Mutating a minibinder against a Cytophaga hutchinsonii response regulator

The target is a two-component response regulator from Cytophaga hutchinsonii, possibly a single domain of it.

Target sequence: MADTRKIDSVLLIDDDDIVNFLNTTIIRMTHRVEEIQSVTSGNAAINKLNELYAAGRWPSIICIDINMPGINGWELIDLFKQHFQPMKNKSIVCLLSSSLDPRDQAKAEASDWVDYYVSKPLTANALNNLYNKVLN

Starting binder sequence: PKFREVKAAFRKYIETPDDDPAEKRKRLLEFVAALEKVFESEIPKVDELLKVFMAYLDNRNKEAALRAADRIDD

Backbone model:
């Protein structure tokens, strides 16, 4: 039986505007998410997360591109640990990569702050897995 | 039929020169609109084409992207 429950919000973090647009579009096509926001840097991600924390609107799903200039995806996870410890396990955290590197896969499996490591762009199948994790 | 239209919109996007960002964005929006029409009915083909598009964004190889898209059955 298909689950029709809605996800409150998704935050997309990727330095490529086209990737953020594509992922936003695909998520909208599933009709399962109420609010979708995107930022294009690790610094913008921290600023957005501070805003959402203060507003009581922490995201249900956070999707992070590993390979961003400046603060990369792994460095961003370290900042999550430093600044948002009370929000641990309050989001499903998905790392995205254009190429699935076994060393990044192993790091993701070892981290208790990362729930998924998948290829870009988000597919319908990958999204269904993320939604189920949030709701179950 | 409809997926053939998605492949045609994808081709137009890929073939649009990168030095015209307004036209490139217009073709992207047209591709997305075509994709939406088939999203629920053609999920495996949609996912295949999205992977082709992601590879293109990563390496900007227009010829490889068009050949890969052409191989998707319509």
């Amino acid at each position: 039986m298909a689950d029709t429950r809605k996800i409150d919000s998704v935050l997309l973090i990727d330095d490529d505007d086209i990737v953020n647009f594509l992922n936003t579009t695909i998520i909208r096509m599933t009709h399962r998410v109420e609010e979708i926001q995107s930022v294009t840097s690790g610094n913008a991600a921290i600023n957005k997360l501070n805003e959402l924390y203060a507003a009581g609107r922490w995201p249900s799903i956070i999707c992070i591109d590993i390979n961003m200039p400046g603060i990369n995806g792994w460095e961003l996870i370290d900042l999550f640990k430093q600044h948002f410890q009370p929000m641990k396990n309050k989001s499903i955290v998905c790392l995205l990569s254009s190429s699935l590197d076994p060393r990044d896969q192993a790091k993701a499996e070892a981290s208790d702050w990362v729930d998924y490591y998948v290829s870009k762009p988000l597919t319908a199948n990958a999204l269904n897995n993320l939604y189920n994790k949030v709701l179950n | 039929p409809k997926f053939r239209e998605v492949k045609a919109a994808f081709r137009k996007y890929i073939e649009t020169p990168d030095d015209d960002p307004a036209e490139k964005r217009k073709r992207l929006l047209e591709f997305v609109a075509a994709l939406e029409k088939v999203f629920e009915s053609e999920i495996p083909k949609v996912d295949e084409l999205l992977k082709v598009f992601m590879a293109y964004l990563d390496n900007r190889n227009k010829e490889a992207a068009l050949r890969a898209a052409d191989r998707i059955d319509d």

All structures and binding effects here are computed and would need confirming by experiment.

Step 1. Is the Val32→His variant predicted to bind better than the starting design, our first running best?

Result: No, it is predicted to be far worse. Val32, in the binder's second helix, rests against target Phe21 and Thr25. Histidine keeps both contacts and adds a hydrogen bond to Thr25, but a polar ring probably suits this largely nonpolar spot poorly.

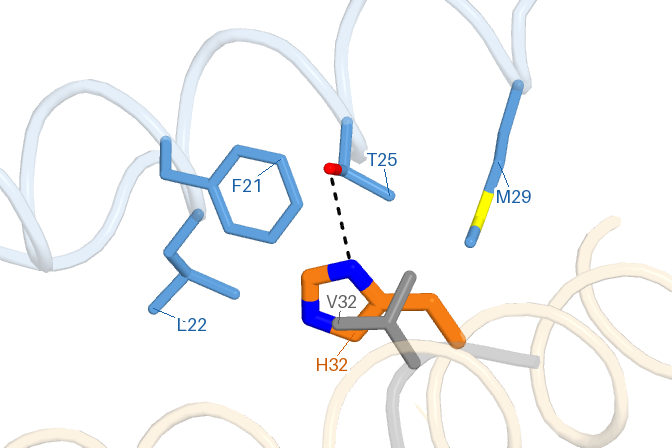
Val32→His near target Phe21, Leu22, Thr25 and Met29, with the old side chain gray, the new one orange and target residues blue. These views use one predicted model apiece and draw its polar contacts as dashes; the text follows the consensus of the predictions, so the two can differ.

Step 2. How does Leu50→Val stack up against the running best?

Result: Roughly level in predicted binding. In the second helix, the shorter side chain trades target Leu22 and Ile26 for Pro121, while binder Phe39 and Asp47 gain contact with target Ala124. Gains and losses may cancel, and Leu50 stays.

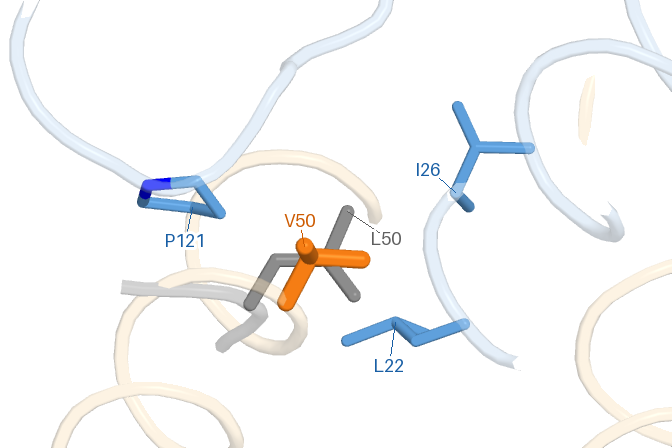
Leu50→Val with target Leu22, Ile26 and Pro121.

Step 3. Is it correct to say that Phe39→Leu outperforms the running best?

Result: Incorrect; it is predicted to underperform. From the second helix, the ring spans target Ile26, Met29 and Thr30, whereas leucine reaches only Met29. Binder Asp47 also loses its hydrogen bond to the backbone of target Ala124. New contacts elsewhere apparently do not compensate.

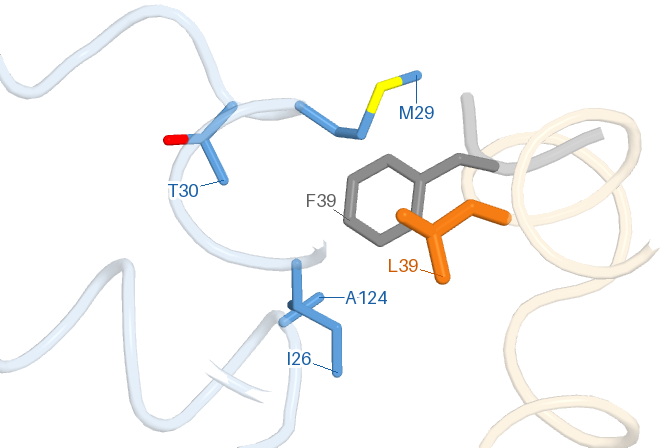
Phe39→Leu with target Ile26, Met29, Thr30 and Ala124.

Step 4. Good or bad for binding: Tyr13→Ala?

Result: Bad, by prediction. Tyr13, in the binder's first helix, only grazes target Ile18, and alanine makes no lasting contact. Binder Leu28 and Leu35 lose target Phe21 and Met29, although binder Arg25 gains a salt bridge to target Asp17. The tyrosine may help position the second helix.

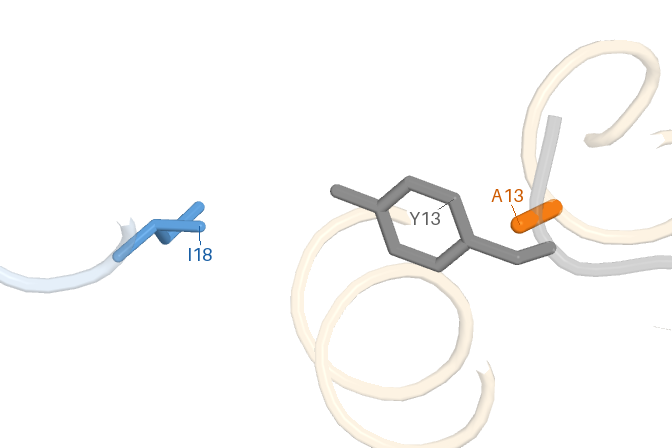
Tyr13→Ala with target Ile18.

Step 5. If we make Leu57→Ile, do we lose affinity?

Result: No, predicted affinity is kept. Both side chains lie against target Ile18 from late in the second helix, and their similar size and hydrophobicity probably make them interchangeable. With no clear gain, Leu57 stays.

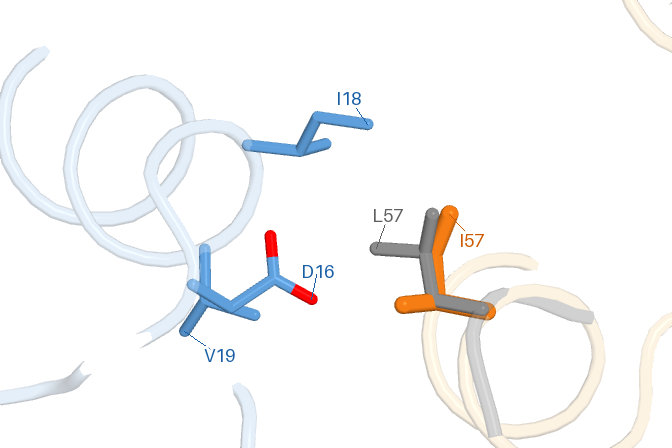
Leu57→Ile with target Asp16, Ile18 and Val19.

Step 6. What is the expected effect of Leu50→Ala?

Result: It is expected to enhance binding and becomes the running best. Alanine only brushes target Leu22, Ile26 and Pro121. Binder Phe39 trades target Ile26 for Ala124, while binder Asp47 gains contact with Ala124 and a hydrogen bond to the backbone of target Asn125. A very small side chain may let the helix settle against this loop and the start of the next target helix, in a way valine does not fully allow.

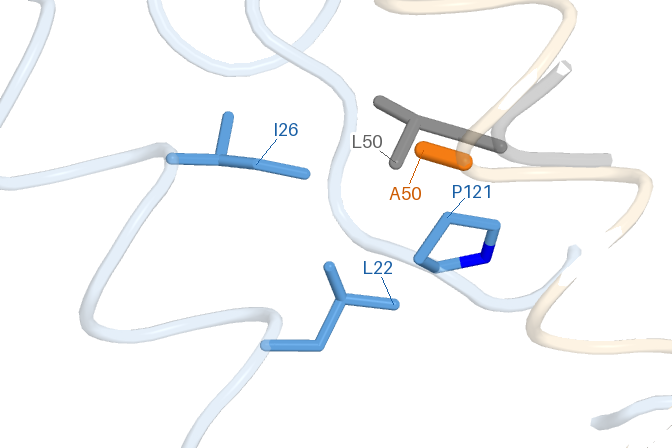
Leu50→Ala with target Leu22, Ile26 and Pro121.

Step 7. Is the Asp58→Trp variant predicted to be the better binder?

Result: No, it is predicted to be worse. Late in the second helix, tryptophan turns a glancing contact with target Ser98 into a steady one, but binder Lys51 and Leu57 lose target Thr123 and Val19. Bulk beside this polar loop residue may displace the helix.

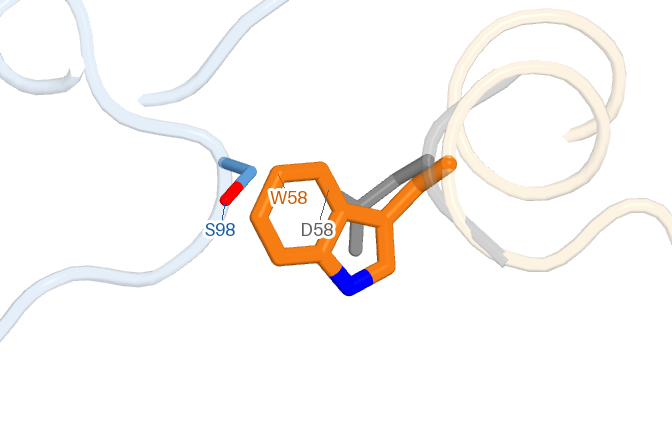
Asp58→Trp with target Ser98.

Step 8. How does Phe39→Tyr compare with the running best?

Result: Behind it in predicted binding. Phenylalanine now meets target Met29, Thr30 and Ala124, and tyrosine keeps only Met29. Binder Asp47 also stops nestling against Ala124. The added hydroxyl may be hard to accommodate.

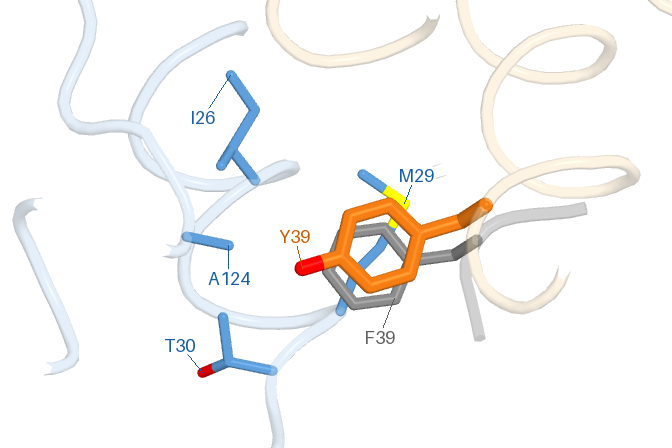
Phe39→Tyr with target Ile26, Met29, Thr30 and Ala124.

Step 9. Does Arg60→Glu outperform the running best?

Result: No, it is predicted to underperform. Arg60, in a binder loop, sits at the edge of contact with target Asp16. Glutamate makes no stable contact, and binder Lys51 loses target Thr123. Reversing the charge plausibly turns attraction to Asp16 into repulsion.

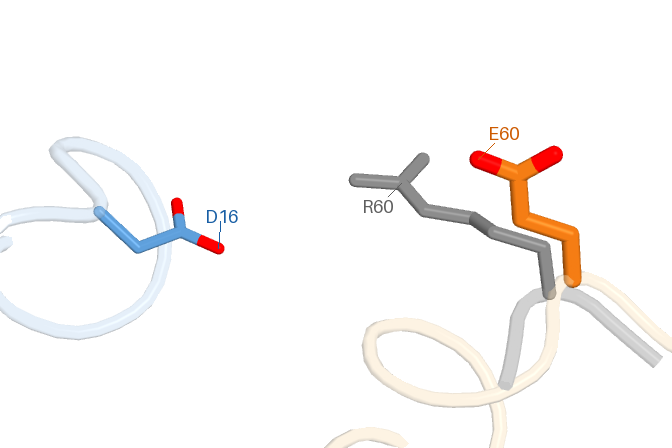
Arg60→Glu with target Asp16.

Step 10. Good or bad for binding: Phe39→Ile?

Result: Very bad, by prediction. Isoleucine holds target Met29 but gives up Thr30 and Ala124, and binder Leu57 loses target Val19. Hydrophobicity alone seems no substitute for the ring, though the contacts do not explain why this loss is so large.

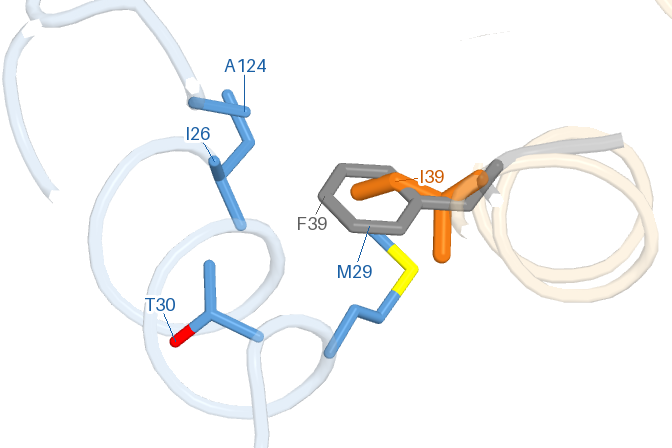
Phe39→Ile with target Ile26, Met29, Thr30 and Ala124.

Step 11. If we make Met54→Gln, does affinity fall?

Result: No, it is predicted to rise, and this variant, which retains Ala50, becomes the running best. In the second helix, glutamine keeps methionine's contacts with target Lys120 and Pro121 but drops Val19. A neutral amide of similar length may suit this partly polar loop, although no new hydrogen bond appears to account for the gain.

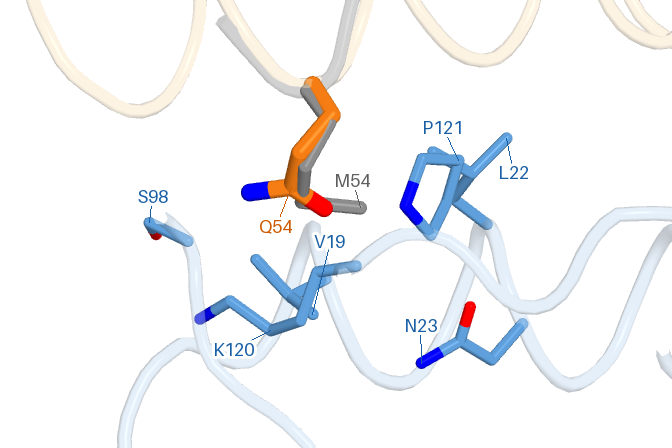
Met54→Gln with target Val19, Leu22, Asn23, Ser98, Lys120 and Pro121.

Step 12. In brief, what should Val32→Leu do to binding?

Result: It is expected to have little effect, so Val32 stays. Leucine keeps target Phe21 and Thr25, while binder Leu35 loses target Met29. The site seems to accept a somewhat larger aliphatic group without rewarding it.

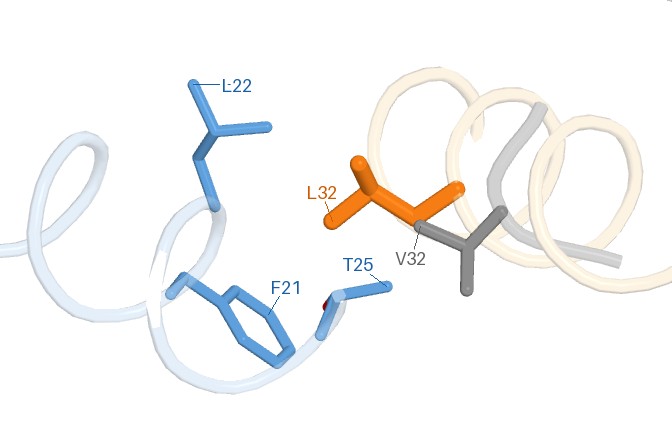
Val32→Leu with target Phe21, Leu22 and Thr25.

Step 13. Is Leu29→Tyr predicted to give the better binder?

Result: No, the two are predicted to be comparable, and Leu29 stays. Early in the second helix, leucine now only skims target Phe21, whereas tyrosine lies firmly against it. This aromatic contact may be too peripheral to matter.

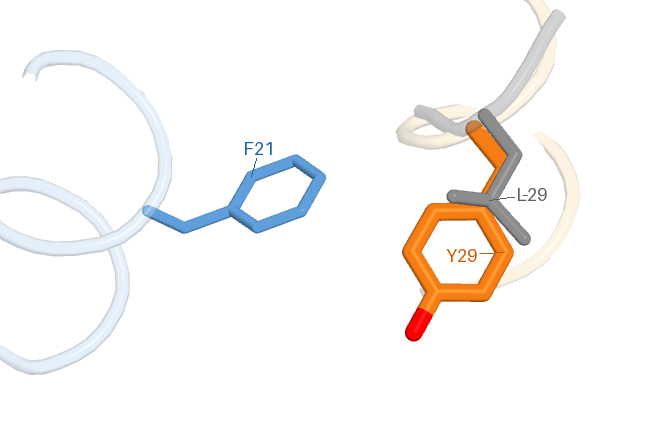
Leu29→Tyr with target Phe21.

Step 14. How does Gln54→Arg stack up against the running best?

Result: Far behind it in predicted binding. Glutamine lies against target Lys120 and Pro121, but with arginine the binder cannot be placed reliably, so its contacts are unknown. A longer, positive side chain beside Lys120 could cause crowding or repulsion that methionine and glutamine avoid.

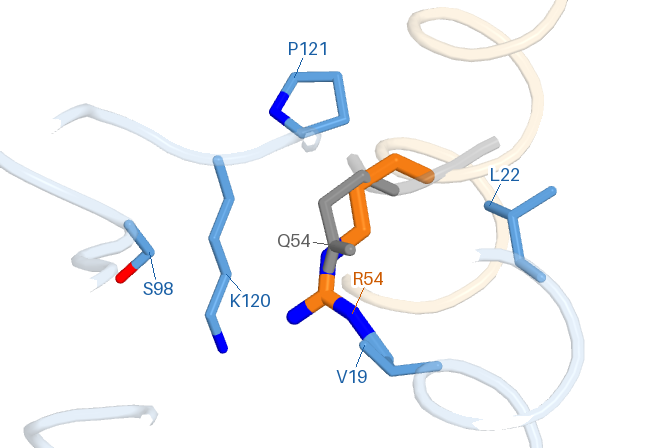
Gln54→Arg with target Val19, Leu22, Ser98, Lys120 and Pro121.

Step 15. Is it correct to say that Phe39→Thr outperforms the running best?

Result: Incorrect; predicted performance is on par, and Phe39 stays. Threonine gives up target Met29, Thr30 and Ala124, and the binder shifts. Its Leu35 and Glu36 leave Met29, while its Leu28, Leu35 and Val46 pick up target Ile18, Thr25 and Met29, respectively. This rearrangement may compensate in a way the larger replacements, tried on earlier designs, do not.

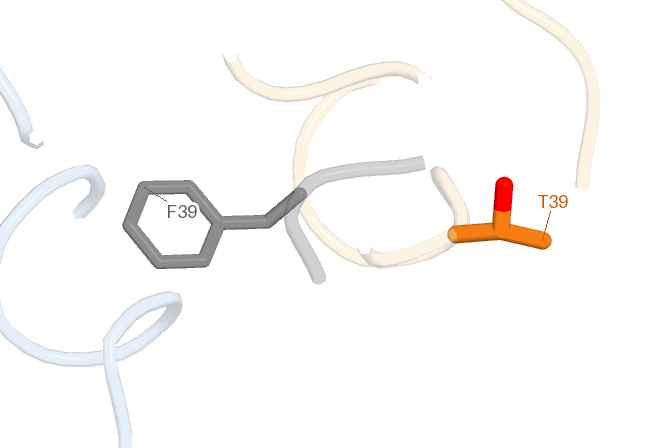
Phe39→Thr with the old binder overlaid on the new pose and no target residue near enough to draw.

Step 16. Good or bad for binding: Val32→Ile?

Result: Neither, by prediction, so Val32 stays. Like leucine, isoleucine keeps target Phe21 and Thr25 while binder Leu35 loses target Met29. Since histidine reaches the same residues and fares far worse, aliphatic character probably matters more than exact shape.

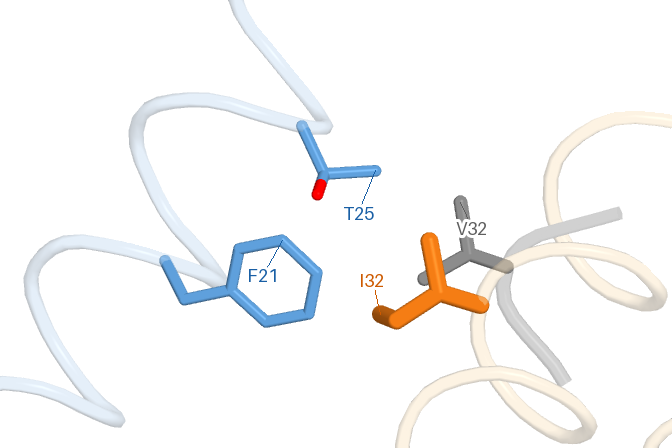
Val32→Ile with target Phe21 and Thr25.

Step 17. If we make Leu57→Gly, do we lose affinity?

Result: Yes, predicted affinity falls sharply. Leucine covers target Ile18 and Val19, and glycine holds neither, although binder Phe39 regains target Ile26. Uncovering this hydrophobic patch is the likely cost, and glycine may also loosen the helix.

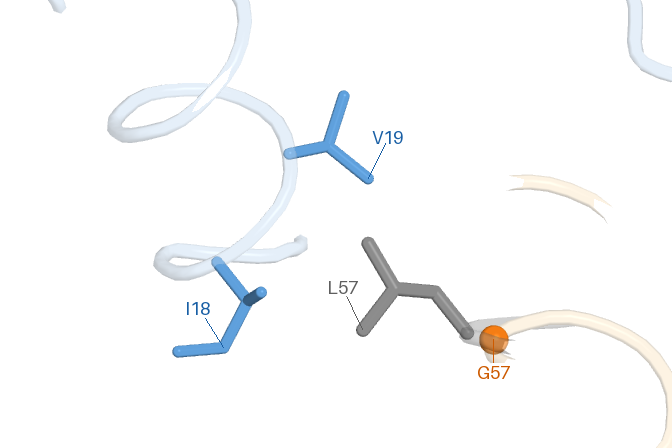
Leu57→Gly with target Ile18 and Val19.

Step 18. What is the expected effect of Glu40→Gln?

Result: Essentially none is expected, so Glu40 stays. This second-helix glutamate only grazes target His31. Glutamine forms a hydrogen bond to the backbone of target Met29, and binder Phe39 regains target Ile26. At the interface's edge, the bond may merely replace one to water.

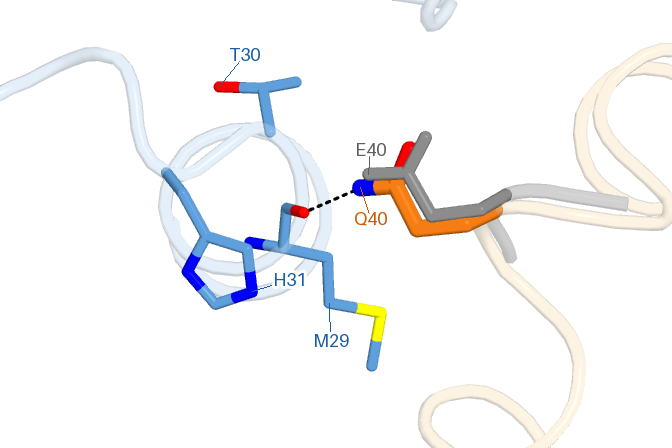
Glu40→Gln with target Met29, Thr30 and His31.

Step 19. Is the Glu40→Pro variant predicted to be the better binder?

Result: No, it is predicted to be comparable, and Glu40 stays. The faint contact with target His31 disappears. Tolerance even of proline, which often disrupts helices, suggests that this position contributes little.

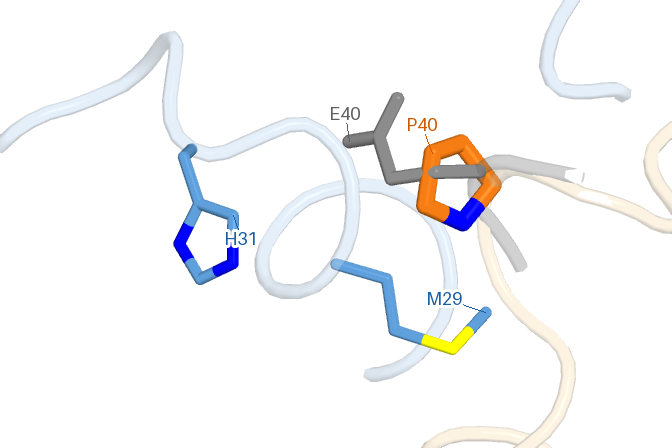
Glu40→Pro with target Met29 and His31.

The best design overall carries Leu50→Ala and Met54→Gln. It is predicted to bind far better than the start, with a confidently modelled interface.

Final binder sequence: PKFREVKAAFRKYIETPDDDPAEKRKRLLEFVAALEKVFESEIPKVDELAKVFQAYLDNRNKEAALRAADRIDD

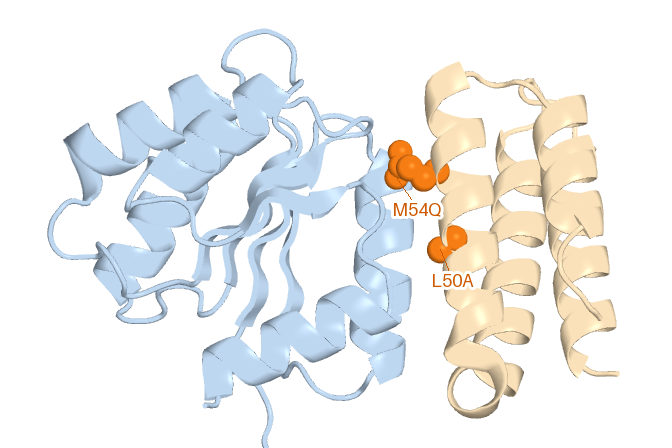
The final complex, with the target pale blue, the binder pale orange and the side chains that differ from the start as orange spheres.

For this target, the predictions favor a binder whose second helix lays nonpolar side chains along the target helix running from Ile18 to Thr30. Binder position 57 needs a side chain such as leucine or isoleucine against target Ile18, and position 32 needs valine, leucine or isoleucine against target Phe21 and Thr25. Phenylalanine suits position 39, by target Met29, Thr30 and Ala124, though threonine matches it in a shifted pose. Binder Leu28, Leu35 and Phe53 complete this face but are untested.

Toward the target's Lys120–Asn125 stretch, the predictions favor small alanine at binder position 50 and neutral glutamine at 54, with binder Asp47 hydrogen-bonding to the backbone of target Ala124 and Asn125. Binder Tyr13, Asp58 and Arg60 are worth keeping, while positions 29 and 40 appear tolerant. The predictions disfavor alanine at binder position 13, histidine at 32, leucine, isoleucine or tyrosine at 39, arginine at 54, glycine at 57, tryptophan at 58 and glutamate at 60.